# Mutating a helical minibinder against ATP synthase subunit delta

The target is ATP synthase subunit delta from Heliobacteriaceae.

Target sequence: MLTGAVARRYAQALLEIGIQTKTLDALEGELGRFVEMIGHPELQRFLFHPSIVVAEKKDLVGRLLATGAFSETARAFILLVIDRRRESYFADIFREFVRLANKVRNIEEARVTSAVELAPEQVERLRSQLAAATGKAIVLRMAVDPDLIGGLVVAFGDRIIDGSVAGKIRDLRESLLRSPLPSLS

Starting binder sequence: MNPQEMKELYEVMMVVNRKKFRIRRKMAKLPKGSPKRIVLEAELRVEKEKFSPLIGKFVREIAKRYLN

Here is the predicted structure of the unmutated complex.
Amino acid sequence: MLTGAVARRYAQALLEIGIQTKTLDALEGELGRFVEMIGHPELQRFLFHPSIVVAEKKDLVGRLLATGAFSETARAFILLVIDRRRESYFADIFREFVRLANKVRNIEEARVTSAVELAPEQVERLRSQLAAATGKAIVLRMAVDPDLIGGLVVAFGDRIIDGSVAGKIRDLRESLLRSPLPSLS
Amino acid sequence: MNPQEMKELYEVMMVVNRKKFRIRRKMAKLPKGSPKRIVLEAELRVEKEKFSPLIGKFVREIAKRYLN
Repeated sequence: MLTGAVARRYAQALLEIGIQTKTLDALEGELGRFVEMIGHPELQRFLFHPSIVVAEKKDLVGRLLATGAFSETARAFILLVIDRRRESYFADIFREFVRLANKVRNIEEARVTSAVELAPEQVERLRSQLAAATGKAIVLRMAVDPDLIGGLVVAFGDRIIDGSVAGKIRDLRESLLRSPLPSLS
Repeated sequence: MNPQEMKELYEVMMVVNRKKFRIRRKMAKLPKGSPKRIVLEAELRVEKEKFSPLIGKFVREIAKRYLN
């Protein structure tokens, strides 16, 4: 198994917990501090020593984590990695966790209210255009409001783009919702 | 604790660990309950009792350096 695949599996597991419990930032900080700490030469030699039994590695690390500001989740995860004899991957796991966490943070939910239901093709085009315009991964939540003036309102991040304000969203609508212009002639 | 003292603590820990490792290897070659294995089990317990406070000291010194 490639080193990247092992590290990714552990990082993904921690990521899922961090998303579910809304502790992603805390877990990133905790794992980062741990990785920095195991850069200490004597601790690194202890942790990677082939003849020290896993129980004793876990005892030392568990006591070390108990003296610091480490959550139960971070402590359990770190001890699990050692229990599985994957302690040599901690730096790689951290790097992959940061990468995955940044991708999650770069996801925006966009709430789209339209006067009529959009076809699946139109929804995907909108998602793609918003993703291109923002540089973020977009998840759409669709709603229909027949009374909507202007046909479309898009809310994402800290912005609201209201189709009923024609002058302000004409450019955005063309860039985000563009389809071949209907035959006007 | 200065860097030289930390190295010395680590080396003391490794002396104890090498003894534990050798004892475990000898025990693995002997039947459970045999008189020689029982003696080795007692010797292993003594070395484990020496190791535990060394771990505690090592933990405290690392924590001083990296944790508030």

Every structure and binding outcome here comes from computation, not experiment.

## 1. Arg24 to Gln

The first mutant changes Arg24 to Gln in binder helix 1, where the arginine rests against target Val53 and forms a salt bridge with Glu56. Predicted binding is weaker, so the starting design stays. The mutant cannot be placed reliably, but a neutral amide would forfeit the charge pairing, which is the likely cost.

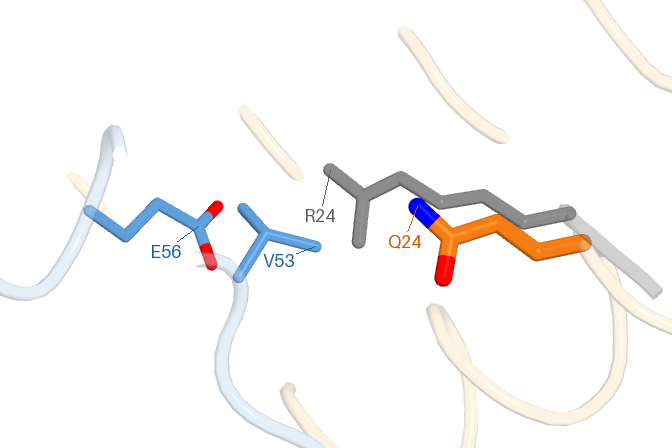
Arg24 to Gln beside target Val53 and Glu56, with the old side chain gray, the new one orange and target residues blue. Throughout, dashed lines are the polar contacts of just the one model drawn; only those that persist from model to model count as bonds in the text.

## 2. Phe51 to Tyr and Leu67 to Phe

Both mutations lie in binder helix 2, where Phe51 meets target Phe46 and Glu56, and Leu67 meets target Met37, Thr67 and Gly68. The pair is expected to reduce affinity and is dropped.

Phe67 adds target Phe70, while binder Ile55 and Tyr66 gain target Phe46 and Glu36, respectively. Tyr51, however, only grazes target Phe46, Ile52 and Glu56. Its hydroxyl may suit this largely nonpolar spot poorly, though neither mutation is tested alone.

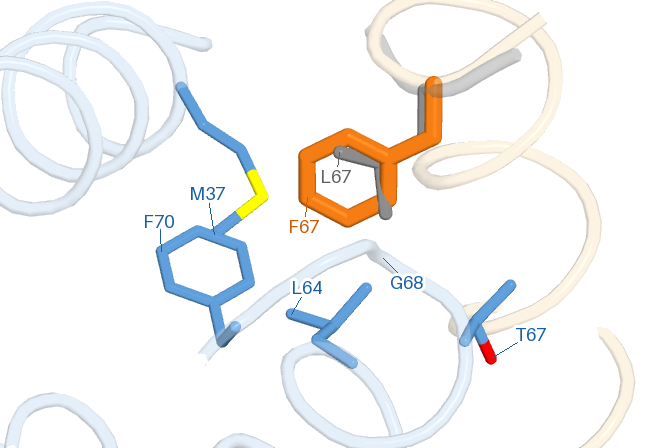
Leu67 to Phe among target Met37, Leu64, Thr67, Gly68 and Phe70.

## 3. Val59 to Trp

Binder Val59, on helix 2, nestles against target Leu60, Arg63 and Leu64. With tryptophan there, predicted binding is much weaker, and valine stays. No dependable binding arrangement emerges, probably because the indole is too large to fit between the helices.

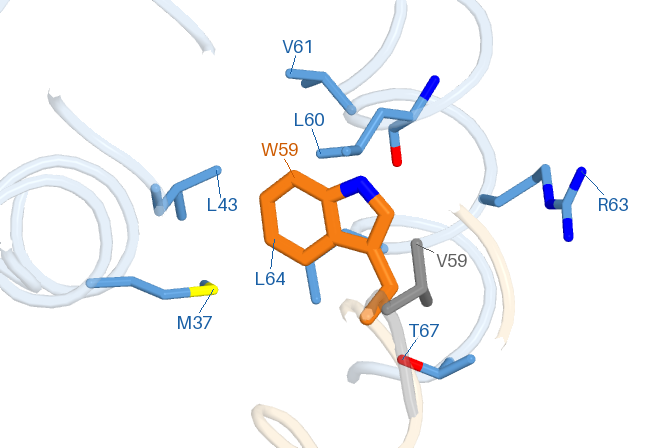
Val59 to Trp, overlaid on the earlier pose, near target Leu60, Arg63 and Leu64.

## 4. Arg24 to Val

Valine now replaces binder Arg24, the partner of target Val53 and Glu56. This is expected to reduce affinity sharply and is discarded. The geometry is uncertain, but valine lacks both the charge and the reach of arginine, which may explain why it fares worse than glutamine.

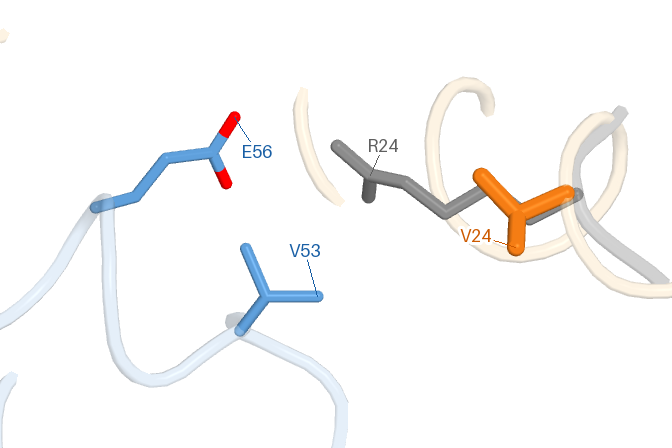
Arg24 to Val, overlaid on the earlier pose, with target Val53 and Glu56.

## 5. Met13 to Phe and Phe58 to Tyr

Met13 on binder helix 1 touches target Phe46, and Phe58 on helix 2 lies against target Glu42, Leu43 and Leu60. Mutating both leaves predicted binding far weaker, so neither change is kept. The model offers no trustworthy complex. A rigid ring at 13 could crowd the interface, or a hydroxyl at 58 could be buried unfavorably beside the leucines.

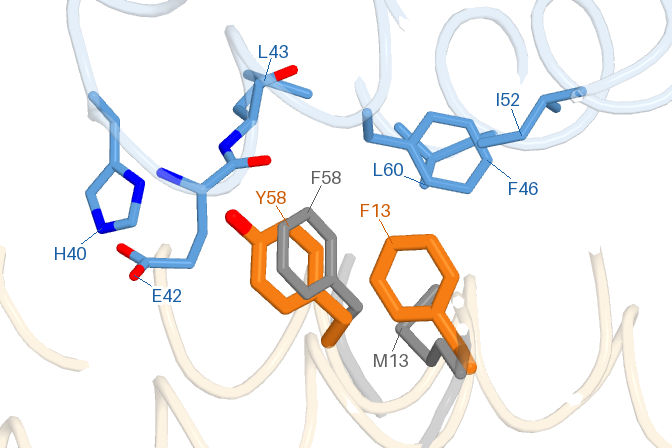
Met13 to Phe and Phe58 to Tyr, overlaid on the earlier pose, near target Glu42, Leu43, Phe46 and Leu60.

## 6. Tyr10 to Thr and Met13 to Glu

On binder helix 1, Tyr10 covers target Glu42, Arg45 and Phe46, and binder Met13 shares that phenylalanine. The double mutation is expected to reduce affinity greatly and is set aside. Its placement is unresolved. Plausibly, these polar replacements strip hydrophobic cover from target Phe46, although their effects cannot be separated.

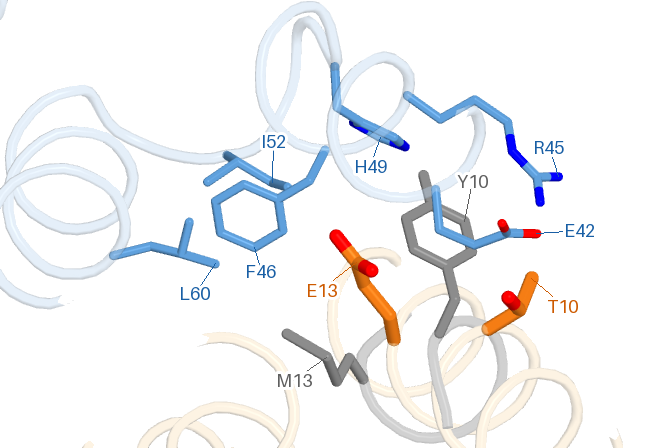
Tyr10 to Thr and Met13 to Glu, overlaid on the earlier pose, near target Glu42, Arg45 and Phe46.

## 7. Lys20 to Met

Binder Lys20, on helix 1, forms a salt bridge with target Glu56. With methionine in its place, predicted binding is stronger, making this the best design so far.

Met20 only brushes that glutamate, and binder Met14 loses touch with target His49, so the contacts do not explain the gain. Perhaps the lysine is dispensable because binder Arg24 already pairs with the same carboxylate.

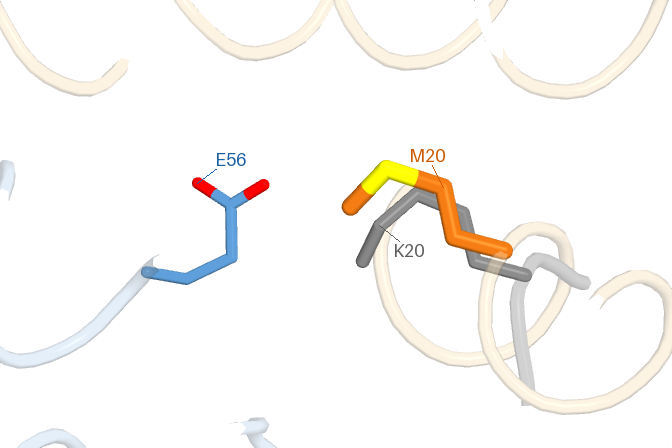
Lys20 to Met beside target Glu56.

## 8. Phe21 to His and Leu67 to Phe

In the Met20 design, Phe21 on helix 1 touches target Ser51, and Leu67 on helix 2 touches target Met37, Gly68 and Phe70. Predicted binding is essentially unchanged by the two mutations, and they are not carried forward.

His21 retains the serine contact, while Phe67 adds target Leu64 and Thr67. Both sites may be tolerant, which would point to binder Tyr51 as the trouble in mutant 2, but opposing effects could also cancel here.

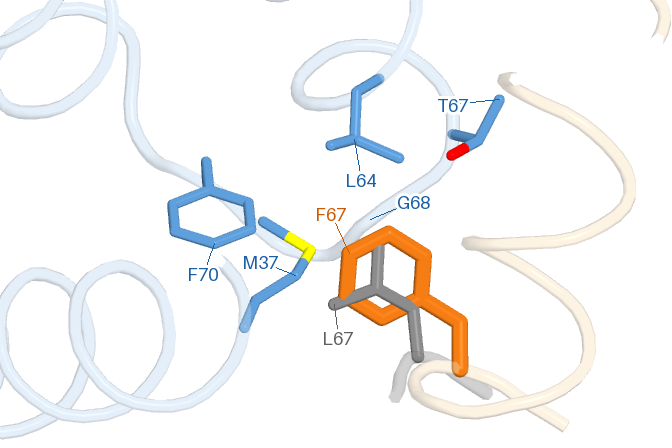
Leu67 to Phe with target Met37, Leu64, Thr67, Gly68 and Phe70.

## 9. Met6 to Ile

Near the start of binder helix 1, Met6 leans on target His40. Isoleucine is expected to reduce affinity, so methionine remains. Ile6 contacts target Glu42 instead, suggesting that the shorter, branched side chain cannot reach the histidine.

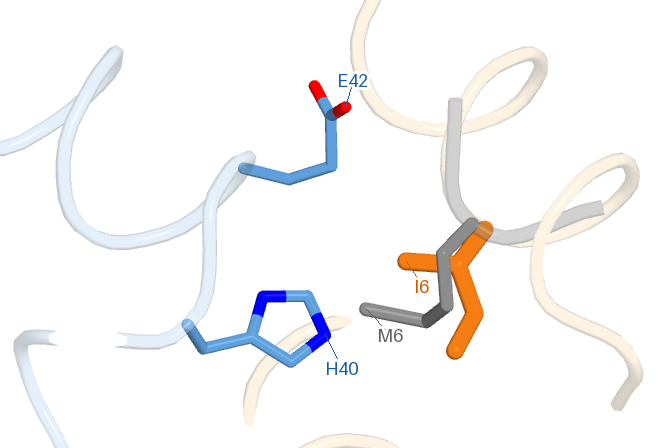
Met6 to Ile near target His40 and Glu42.

## 10. Ser52 to Asp and Ile55 to Val

On binder helix 2, Ser52 hydrogen-bonds to target Arg63, partly through backbone, and Ile55 sits against target Leu60 and Arg63. Together the mutations are expected to enhance affinity, and both join Met20 in the best design so far.

Asp52 forms a salt bridge with target Arg63, Val55 keeps the isoleucine's partners, and binder Lys48 gains a salt bridge to target Glu56. The added charge pairing may outweigh repulsion between Asp52 and nearby target Asp59, but neither mutation can take sole credit.

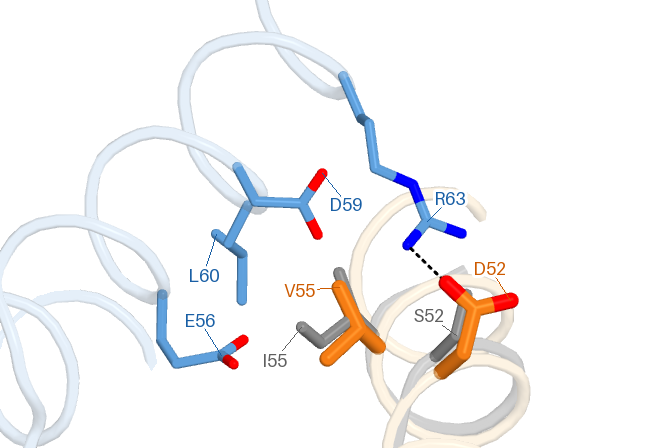
Ser52 to Asp and Ile55 to Val with target Glu56, Asp59, Leu60 and Arg63.

## 11. Asp52 to Trp

Tryptophan replaces the binder's new Asp52, which pairs with target Arg63 and lies close to target Asp59. Predicted binding becomes much weaker, and aspartate is retained. No clear pose is found. Any relief from repulsion is probably outweighed by the bulky ring and the loss of a polar partner for the arginine.

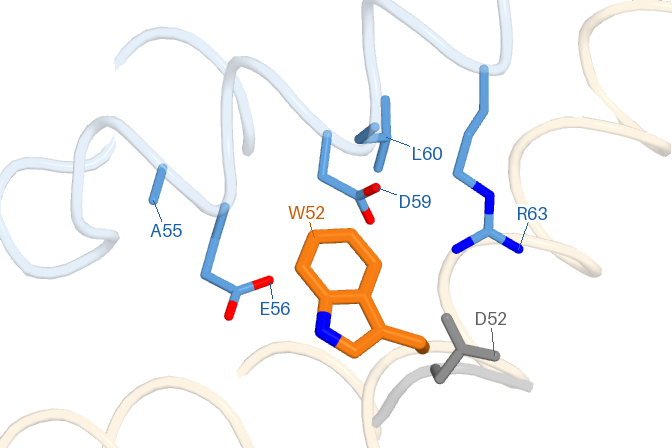
Asp52 to Trp, overlaid on the earlier pose, near target Glu56, Asp59 and Arg63.

## 12. Asn17 to Glu and Tyr66 to Trp

Asn17 on binder helix 1 lightly contacts target Ser51 and Ile52, while Tyr66 on helix 2 rests on target Met37 and His40. This mutant has weaker predicted binding and is dropped.

The binder is modelled in a different pose. Glu17 has no consistent partner, and Trp66 lies against target Gln12 and Ala13, hydrogen-bonding to target Glu16. The move suggests a poorer fit at the original site, without showing which mutation is responsible.

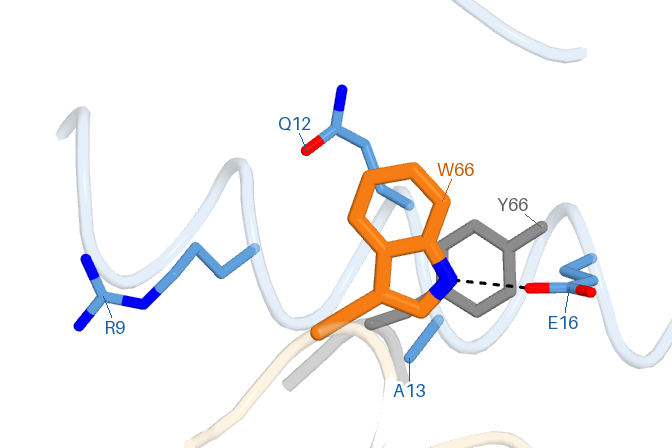
Tyr66 to Trp, with the old binder overlaid on the new pose, near target Arg9, Gln12, Ala13 and Glu16.

## 13. Ile62 to Val

Binder Ile62, on helix 2, sits among target Met37, His40, Leu43 and Leu64. Trimming it to valine is expected to reduce affinity substantially, so isoleucine stays. The mutant has no reliable placement. Such a large response to losing one carbon suggests that this hydrophobic pocket needs to be filled closely.

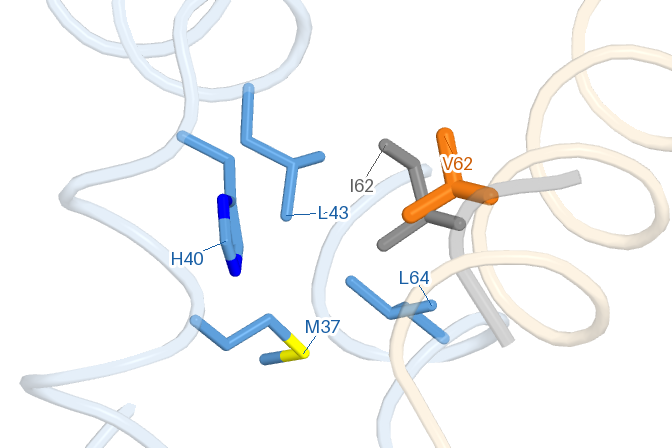
Ile62 to Val among target Met37, His40, Leu43 and Leu64.

## 14. Glu11 to Gln and Val55 to Ala

Glu11 on binder helix 1 makes a salt bridge with target Arg45, and Val55 on helix 2 contacts target Leu60 and Arg63. Predicted binding is far weaker after both are mutated, and the pair is rejected. With the complex poorly defined, the cause could be the lost charge, the reduced hydrophobic cover, or both.

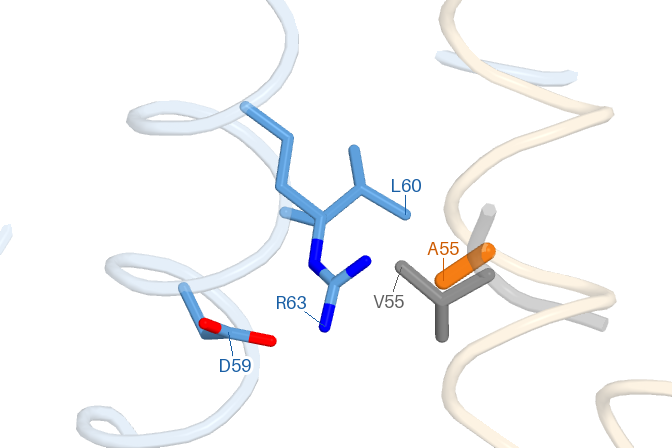
Val55 to Ala beside target Asp59, Leu60 and Arg63.

## 15. Lys57 to Val and Arg65 to Ile

On binder helix 2, Lys57 has no persistent target contact, and Arg65 lies against target His40. This combination is expected to enhance affinity, and both mutations enter the best design so far.

Val57 likewise has no steady partner, and Ile65 merely skims the histidine, so direct contacts do not account for the improvement. An indirect effect of removing positive charge is possible.

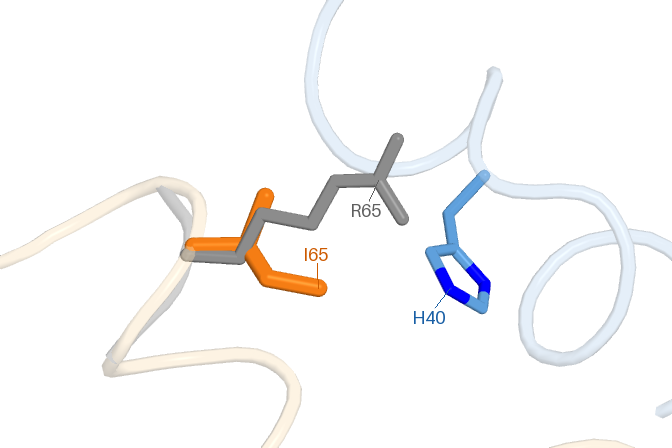
Arg65 to Ile beside target His40.

## 16. Phe51 to Gly

This mutation removes the ring of binder Phe51, which reaches from helix 2 to target Phe46 and Glu56. Much weaker predicted binding follows, and phenylalanine is kept.

Gly51 makes no lasting contact. Binder Met14 also loses target Phe46, and binder Asn17 loses its hydrogen bond to target Ser51. The ring therefore seems to support helix 1 at the interface, and glycine may destabilize helix 2 as well.

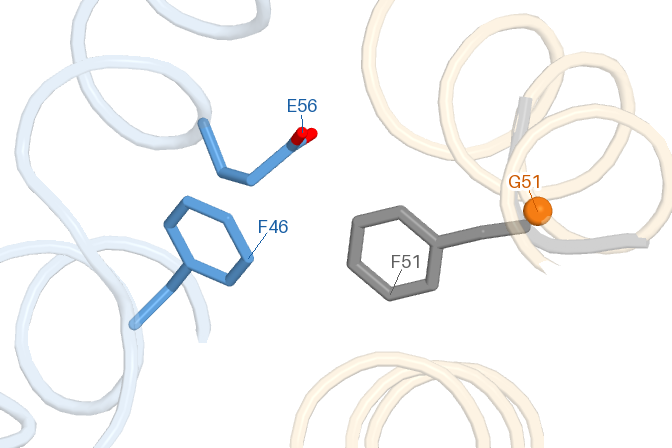
Phe51 to Gly with target Phe46 and Glu56.

## 17. Arg24 to His and Phe58 to Ile

Binder Arg24 on helix 1 engages target Val53 and Glu56, while Phe58 on helix 2 covers target Glu42, Leu43 and Leu60. Replacing both is expected to reduce affinity severely, so neither mutation is adopted. No convincing complex results. Histidine, shorter and mostly neutral, probably loses the salt bridge, and isoleucine may not fill the space left by the phenyl ring.

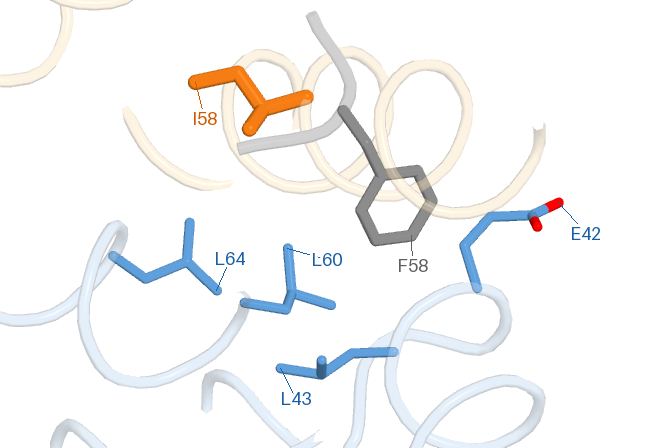
Phe58 to Ile among target Glu42, Leu43, Leu60 and Leu64.

## The final design and what the target wants

The best design overall is mutant 15, carrying Lys20 to Met, Ser52 to Asp, Ile55 to Val, Lys57 to Val and Arg65 to Ile. Its predicted binding is far stronger than that of the starting design, and its interface is modelled with confidence.

Final binder sequence: MNPQEMKELYEVMMVVNRKMFRIRRKMAKLPKGSPKRIVLEAELRVEKEKFDPLVGVFVREIAKIYLN

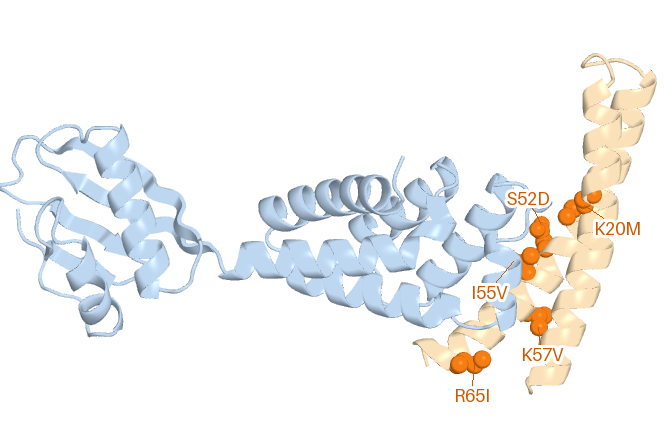
The final complex, with the target pale blue, the binder pale orange and side chains that differ from the start as orange spheres.

The predictions favor a closely fitted hydrophobic core. Binder Tyr10, Met13, Met14 and Phe51 surround target Phe46, while binder Val55, Phe58, Val59 and Ile62 cover the patch formed by target Leu43, Leu60 and Leu64. Binder Tyr66 and Leu67 extend that surface over target Met37. Single mutations support a ring at 51, a compact side chain at 59, the full length of isoleucine at 62 and methionine at 6. Evidence for keeping Tyr10, Met13 and Phe58 comes only from paired changes.

Around this core, the predictions favor arginine at 24 for target Glu56 and a small polar residue at 52 for target Arg63, preferably aspartate together with Val55. In the final model, binder Lys48 also pairs with target Glu56, while Asp52 holds target Arg63 through a backbone hydrogen bond and sits near target Glu56 and Asp59, so its salt bridge may not be essential. Nonpolar residues are favored over the original basic ones at binder position 20 and, jointly, at 57 and 65.

The changes to avoid, on these predictions, are removing the charge at 24, placing tryptophan at 52 or 59, and shrinking the side chains at 51 or 62.